# Designing a nanobody against an Aspergillus hydrophobin

The target was a hydrophobin from Aspergillus: MHLKTLLLTLTATLAAAELIEYCPFAQDKTGMLQHPYCCDSYTPSAVTSLAVEGNNCQQLTEPAAKCPNGLGVKCCYTIGPKFICTADGVLEDD

The starting binder was this nanobody, numbered sequentially along its chain: DVQLQASGGGSVQAGGSLRLSCVASQNVSMFPLTGWYRQVPGSQRERVALITSYYIKYAGSVEGRFTISRDNAKNSIYLQMNNLKPEDSAVYYCRAINESEYWGQGTQVTVSS

Modelled complex:
Amino acid sequence: MHLKTLLLTLTATLAAAELIEYCPFAQDKTGMLQHPYCCDSYTPSAVTSLAVEGNNCQQLTEPAAKCPNGLGVKCCYTIGPKFICTADGVLEDD
Amino acid sequence: DVQLQASGGGSVQAGGSLRLSCVASQNVSMFPLTGWYRQVPGSQRERVALITSYYIKYAGSVEGRFTISRDNAKNSIYLQMNNLKPEDSAVYYCRAINESEYWGQGTQVTVSS
């Protein structure tokens, strides 16, 4: 059990270490700097069709191909408690 | 149109240091990803170091010896290379990505035994 868990952890670590990921600037015409997040869900923005609002978001500190819940990484900026997400994380294989 | 100008290459003895500079014609904060790559003749260009808004990544062969940094006030990206080895000899290119991809013209690094 521990050896299998260790191998899975090492595999995930190696995969994350080889990913290149970045967030573009906000695509909703605000030009805001965005950061990568994994959110539980998304709702349409009341202000623009170019963005969604993220719910229960956790900021990434390293690249990820997918979030733990199976959803894609989103690029978001914040206004108060709201997460305004305008793009997917951009992955580069090389 | 974006221009990247790489400089700082040269010849150095093994164990020495060099600092590469890459000056951008636009503010480097306008690029979500910037980095340094290198190429030896007959080989594919390989990634050396990257810097983004949330992480820095190094090739394993240079980790602990090389340091990437950005200076937004000077529109520059740097690569500090310490403890240089002959296998670090290559042409080094800076790269910047926003909606487009931009490359510098390269600067030669030669490390002698």
């Amino acid at each position: 059990m521990h050896l299998k868990t260790l191998l899975l952890t090492l595999t995930a670590t190696l995969a994350a270490a080889e990913l290149i990921e970045y967030c573009p600037f906000a695509q909703d015409k605000t030009g805001m700097l965005q950061h990568p997040y994994c959110c539980d869900s998304y709702t349409p923005s009341a202000v623009t069709s170019l963005a969604v609002e993220g719910n229960n978001c956790q900021q990434l500190t390293e690249p990820a191909a997918k979030c733990p819940n199976g959803l894609g990484v989103k690029c978001c900026y914040t206004i108060g408690p709201k997460f305004i997400c305008t793009a997917d994380g951009v992955l580069e294989d090389d | 149109d974006v221009q990247l100008q790489a400089s700082g290459g040269g010849s150095v003895q093994a164990g020495g240091s060099l600092r590469l500079s890459c000056v951008a014609s636009q503010n480097v904060s306008m690029f979500p990803l910037t980095g340094w790559y290198r190429q030896v003749p007959g080989s594919q260009r390989e990634r050396v170091a990257l810097i983004t808004s949330y992480y820095i990544k190094y090739a394993g062969s240079v980790e602990g010896r090389f340091t990437i940094s950005r200076d937004n006030a000077k529109n520059s990206i740097y690569l500090q290379m310490n403890n240089l080895k002959p296998e670090d000899s290559a042409v080094y290119y800076c790269r910047a990505i926003n909606e487009s991809e931009y490359w510098g013209q390269g600067t030669q690094v030669t490390v002698s035994s």

All structures and binding outcomes here came from computational prediction rather than measurement.

## The CDR loops and the target's aromatic patch

The first variant paired I97V with N98T in CDR3. Binder I97 packed on target Y22, which N98 only grazed. Predicted binding improved over the starting design, the initial parent, so both substitutions were carried forward. V97 still packed on Y22, T98 brushed target F25, and binder E101 no longer lay near target E92. Relief of that like-charge repulsion may have helped, though neither substitution could be credited alone.

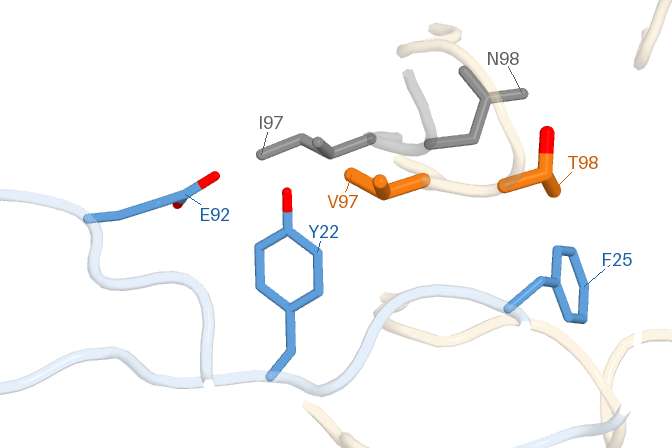
I97V and N98T near target Y22, F25 and E92, with old side chains gray, new ones orange and target residues blue. Here and below, any dashes link polar atoms that lie close in one sampled model; a bond that most other predictions lack is treated as absent in the text.

Next came P32D in CDR1 and Y54H in CDR2. Binder P32 packed on target Y22, P24 and F25, while Y54 hydrogen-bonded to target E21 and packed on P36 and T61 through P63. With both installed, the nanobody was predicted to be an inferior binder, and the parent stayed. D32 hydrogen-bonded to the F25 backbone, while H54 shifted to target Y22, Q34 and H35. A charge on this nonpolar patch, or the rearranged CDR2 contacts, could have been responsible.

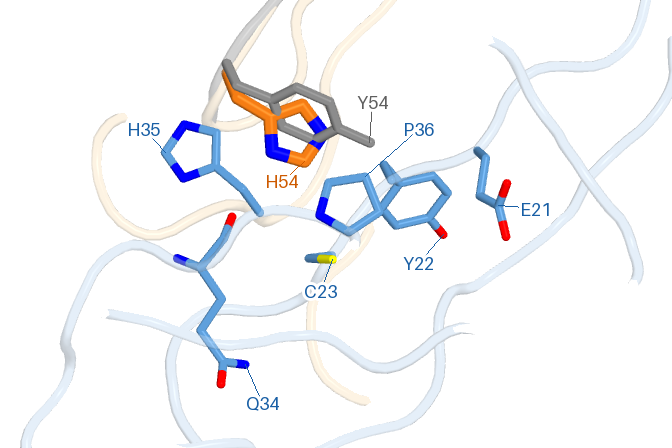
Y54H with target E21, Y22, C23, Q34, H35 and P36, the old binder overlaid on the new pose.

T98V replaced the threonine that brushed target F25. Modeling suggested that the binder retained about the same affinity, and T98 was kept. Valine, which has a methyl in place of the hydroxyl, packed on F25, but this contact apparently added little.

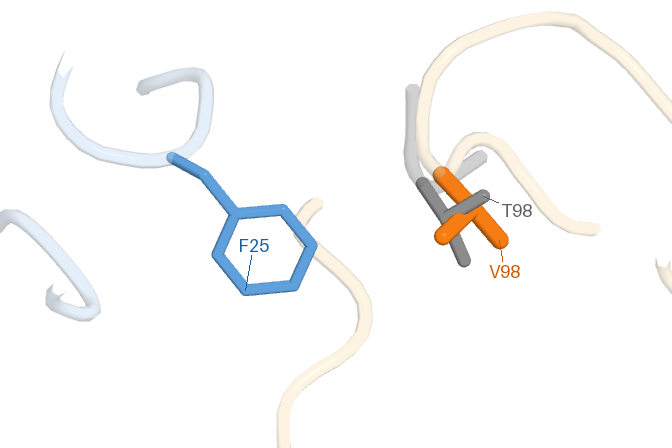
T98V beside target F25.

## CDR2 and the strands around target E21 and P36

S53F and Y54W enlarged two neighbors. Binder S53 hydrogen-bonded to the backbone of target Q34, and Y54 lay against target E21, P36 and T61 through P63. The variant's predicted affinity was lower than the parent's, and it was dropped. F53 packed on target F25 and L33 but could not make the serine's hydrogen bond. W54 kept the tyrosine's packing and its bond to the E21 backbone, losing the one to the side chain. The extra bulk perhaps failed to repay these polar losses.

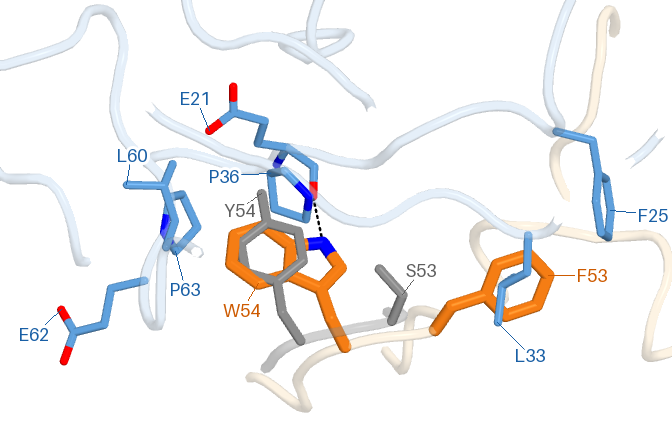
Y54W and S53F among target E21, F25, L33, P36, L60, E62 and P63.

Y54R changed the same tyrosine by itself. It was predicted to preserve affinity, leaving the parent in place. R54 gave up the ring's contacts and hydrogen-bonded to the backbone of target T61, while binder R95 gained a hydrogen bond to target Y22. The tyrosine therefore seemed replaceable despite its many contacts.

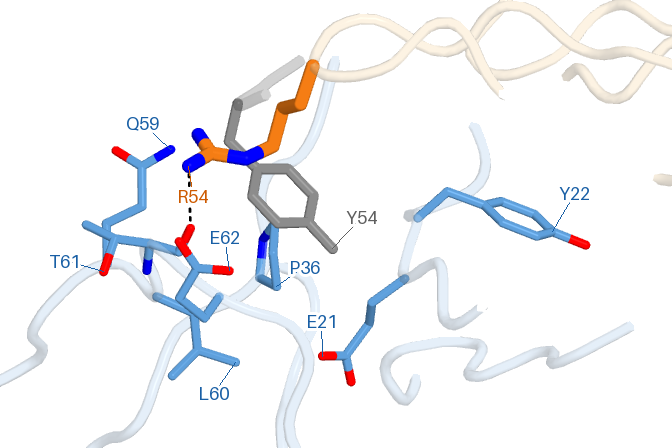
Y54R with target E21, Y22, P36 and Q59 through E62.

## CDR1 at target F25 and L33

M30K put a charge where the binder's methionine packed on target L33. Predicted binding held steady, and the parent was retained. K30 only skimmed target F25 and L33, suggesting that the methionine's packing contributed little.

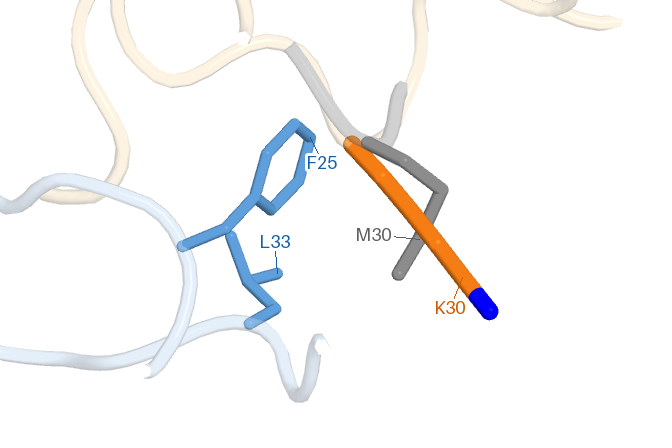
M30K near target F25 and L33.

M30R replaced that methionine and its contact with target L33 again. The predicted binding was essentially unchanged, so M30 stayed. R30 packed on target F25 instead. This position appeared to tolerate long, flexible side chains, charged or not.

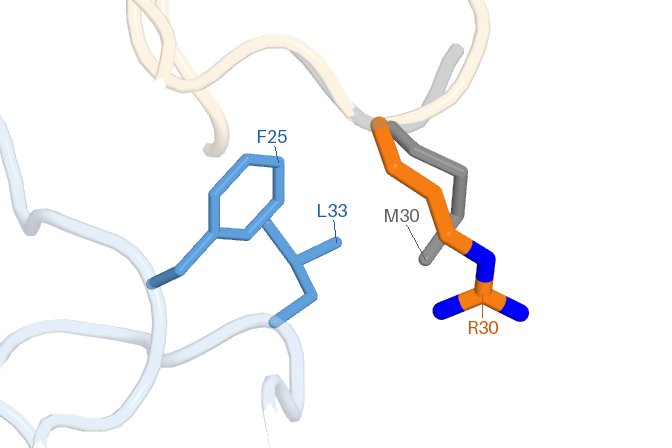
M30R near target F25 and L33.

## The cradle around target Y22

L33I altered the binder leucine that packed on target Y22. With isoleucine installed, the nanobody was predicted to be a poorer binder than the parent, and was set aside. I33 still packed on Y22, but binder M30 lost its contact with target L33. Isoleucine branches closer to the backbone, so shape may have mattered more than hydrophobicity alone.

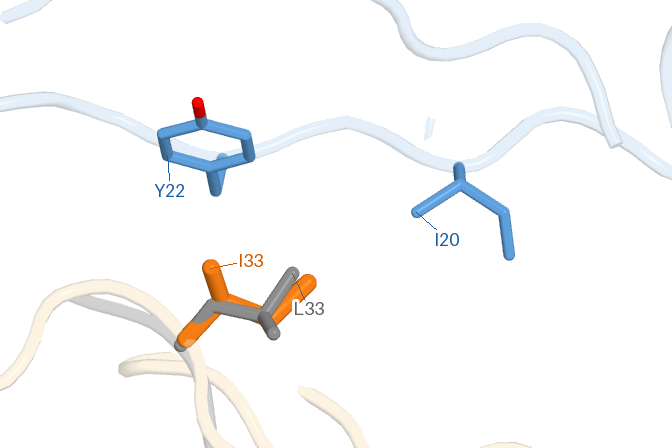
Binder L33I beside target I20 and Y22.

L33W and S53T changed that leucine against target Y22 and the serine bonded to the target Q34 backbone. Modeling suggested that the binder lost a great deal of affinity, and neither was kept. No reliable bound arrangement emerged, so there were no contacts to interpret. Crowding by the tryptophan was one possibility, but the threonine could also have contributed.

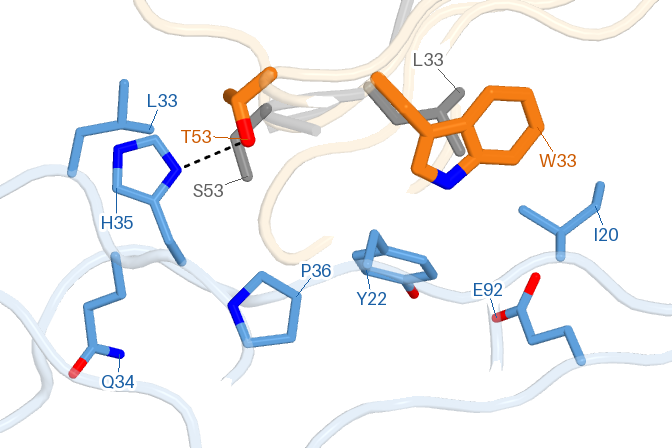
Binder S53T and L33W with target I20, Y22, L33 through P36, and E92.

T52G removed a CDR2 side chain that packed on target Y22. Predicted affinity was lower than the parent's, so T52 remained. G52 made no consistent contact with the target. The threonine probably helped hold Y22, and glycine may also have loosened the loop.

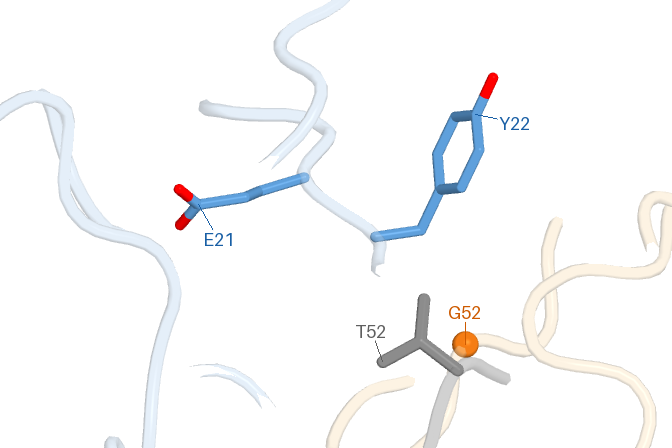
T52G beside target E21 and Y22.

L33F and S53A revisited the binder's contacts with target Y22 and the Q34 backbone. The pair was predicted to reduce affinity and was discarded. F33 packed on Y22, while A53, lacking a hydroxyl, made only glancing contact with target Q34 and H35. Either the larger ring or the missing hydrogen bond could have accounted for the decline.

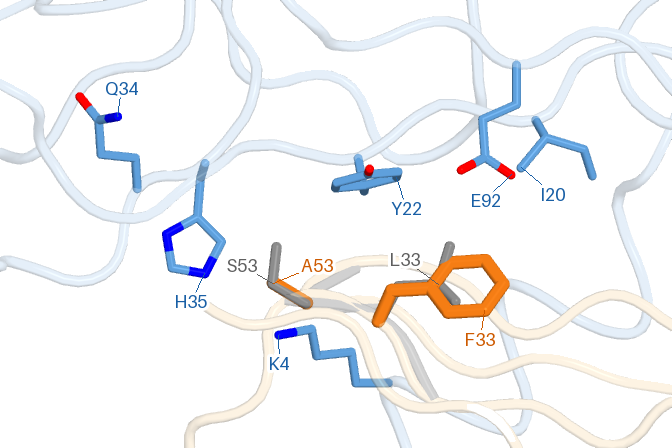
Binder S53A and L33F with target K4, I20, Y22, Q34, H35 and E92, the old binder overlaid on the new pose.

## The CDR2 turn at target P36

F31M accompanied Y54A. Binder F31 had no consistent target contact, whereas Y54 reached from target E21 to P36 and T61 through P63. Predicted binding improved, and this variant became the parent. M31 grazed target L33, and A54 packed only on P36. Meanwhile, binder S53 gained packing on target H35, and Y55 on T61 and E62. Removing the ring may have let its neighbors settle closer, although F31M could have shared in the gain.

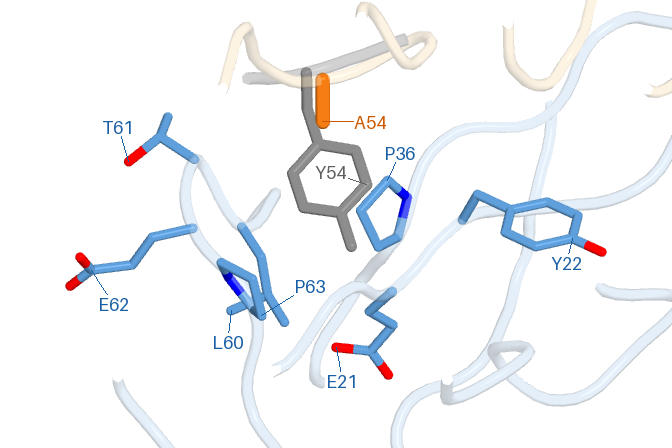
Y54A with target E21, Y22, P36 and L60 through P63.

T52H and A54G replaced the threonine on target Y22 and the alanine on target P36. The predicted binding was far weaker than the parent's, and both were rejected. H52 packed on Y22 and hydrogen-bonded to the target E21 backbone, but G54 had no lasting contact. Binder S53 lost its bond to target Q34, and R47 its packing on target I20. The larger histidine, the more flexible glycine, or both may have unseated CDR2.

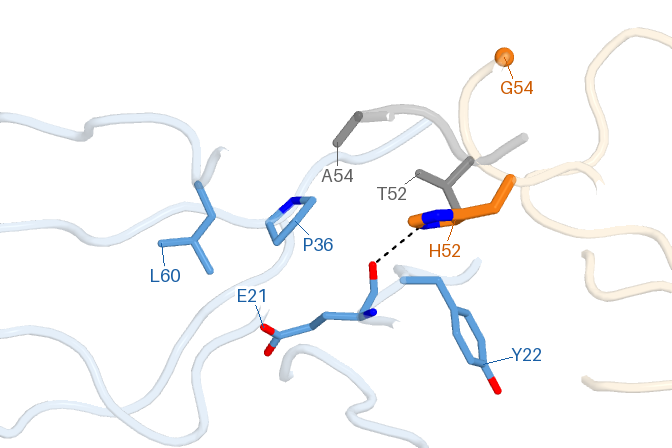
T52H and A54G with target E21, Y22, P36 and L60.

## The flanks at target I20, E92 and P63

L50M changed a CDR2 leucine that packed on target I20. With methionine installed, the nanobody was predicted to be a superior binder, and it became the parent. M50 packed on the same residue, so the contacts did not explain the gain. Its flexible, unbranched chain may simply have fitted better.

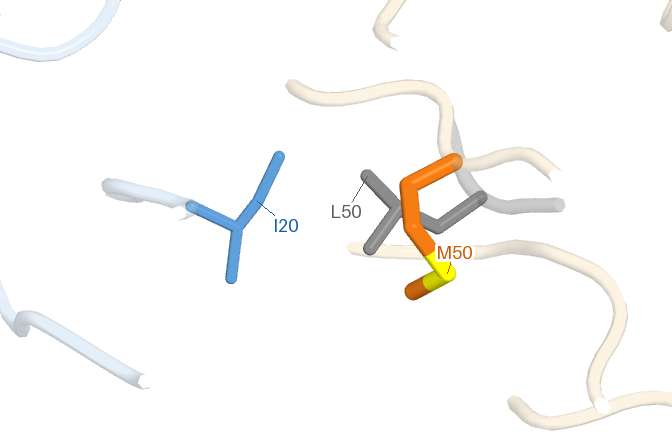
L50M against target I20.

R95A removed the CDR3 arginine that formed a salt bridge with target E92. Modeling suggested that the binder lost affinity, so R95 was kept. A95 had no regular target contact, and binder E99 lost its packing on target F25. The charge pair probably helped anchor CDR3.

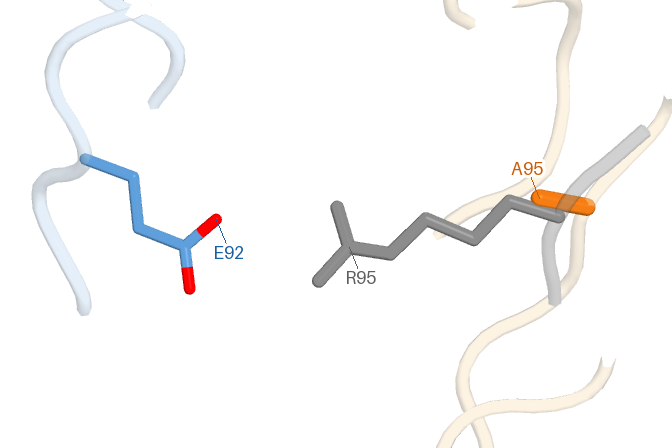
R95A near target E92.

Y55R replaced a tyrosine that packed on target I20 and T61 through P63 and hydrogen-bonded to the E21 backbone. Predicted affinity was lower than the parent's, and Y55 stayed. R55 only skimmed target L19 and T61 through P63, and binder T52 lost its packing on target Y22. Despite the acidic residues nearby, this site seemed to prefer the aromatic ring to a positive charge.

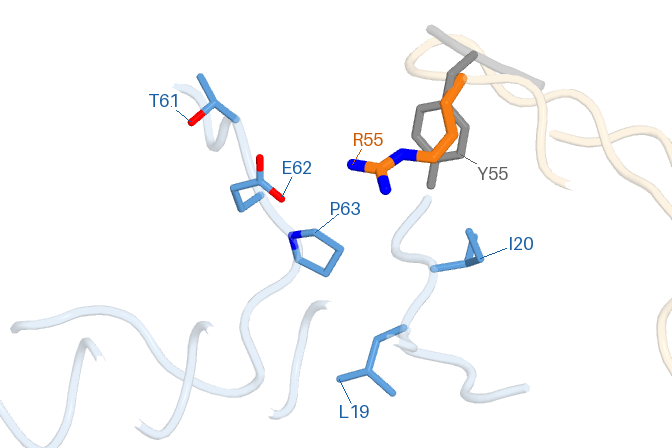
Y55R with target L19, I20 and T61 through P63, the old binder overlaid on the new pose.

## What this target wants from a binder

The best design carried F31M, L50M, Y54A, I97V and N98T: DVQLQASGGGSVQAGGSLRLSCVASQNVSMMPLTGWYRQVPGSQRERVAMITSAYIKYAGSVEGRFTISRDNAKNSIYLQMNNLKPEDSAVYYCRAVTESEYWGQGTQVTVSS

It was predicted to bind far better than the starting nanobody, with moderate confidence in the modeled interface.

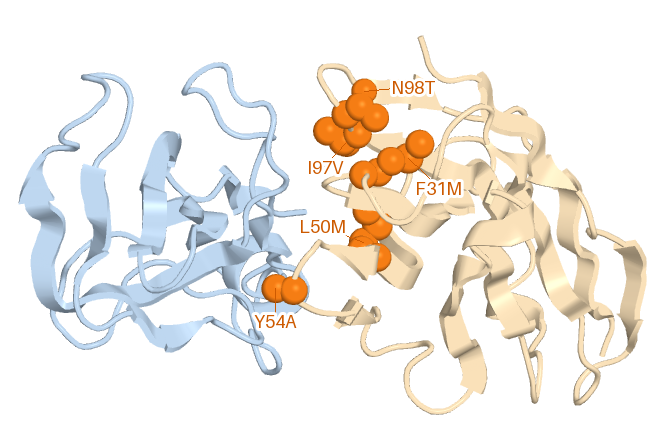
The final complex, target pale blue and binder pale orange, with side chains that differ from the start as orange spheres.

The predictions favored snug, modestly sized side chains around target Y22, namely binder L33, T52 and V97, with P32 on nearby P24 and F25. They favored methionine at binder position 50 against target I20, tyrosine at 55 against T61 through P63, and arginine at 95 opposite E92. Serine at 53, bonded to the target Q34 backbone, was best retained, though it was never changed alone. Position 54 needed no aromatic ring, and alanine served well alongside M31. Positions 30 and 98 tolerated the substitutions tried.

The predictions disfavored isoleucine at 33, glycine at 52, arginine at 55 and alanine at 95. Paired substitutions also cautioned, less conclusively, against aromatic rings at 33, 52 or 53, aspartate at 32 and glycine at 54.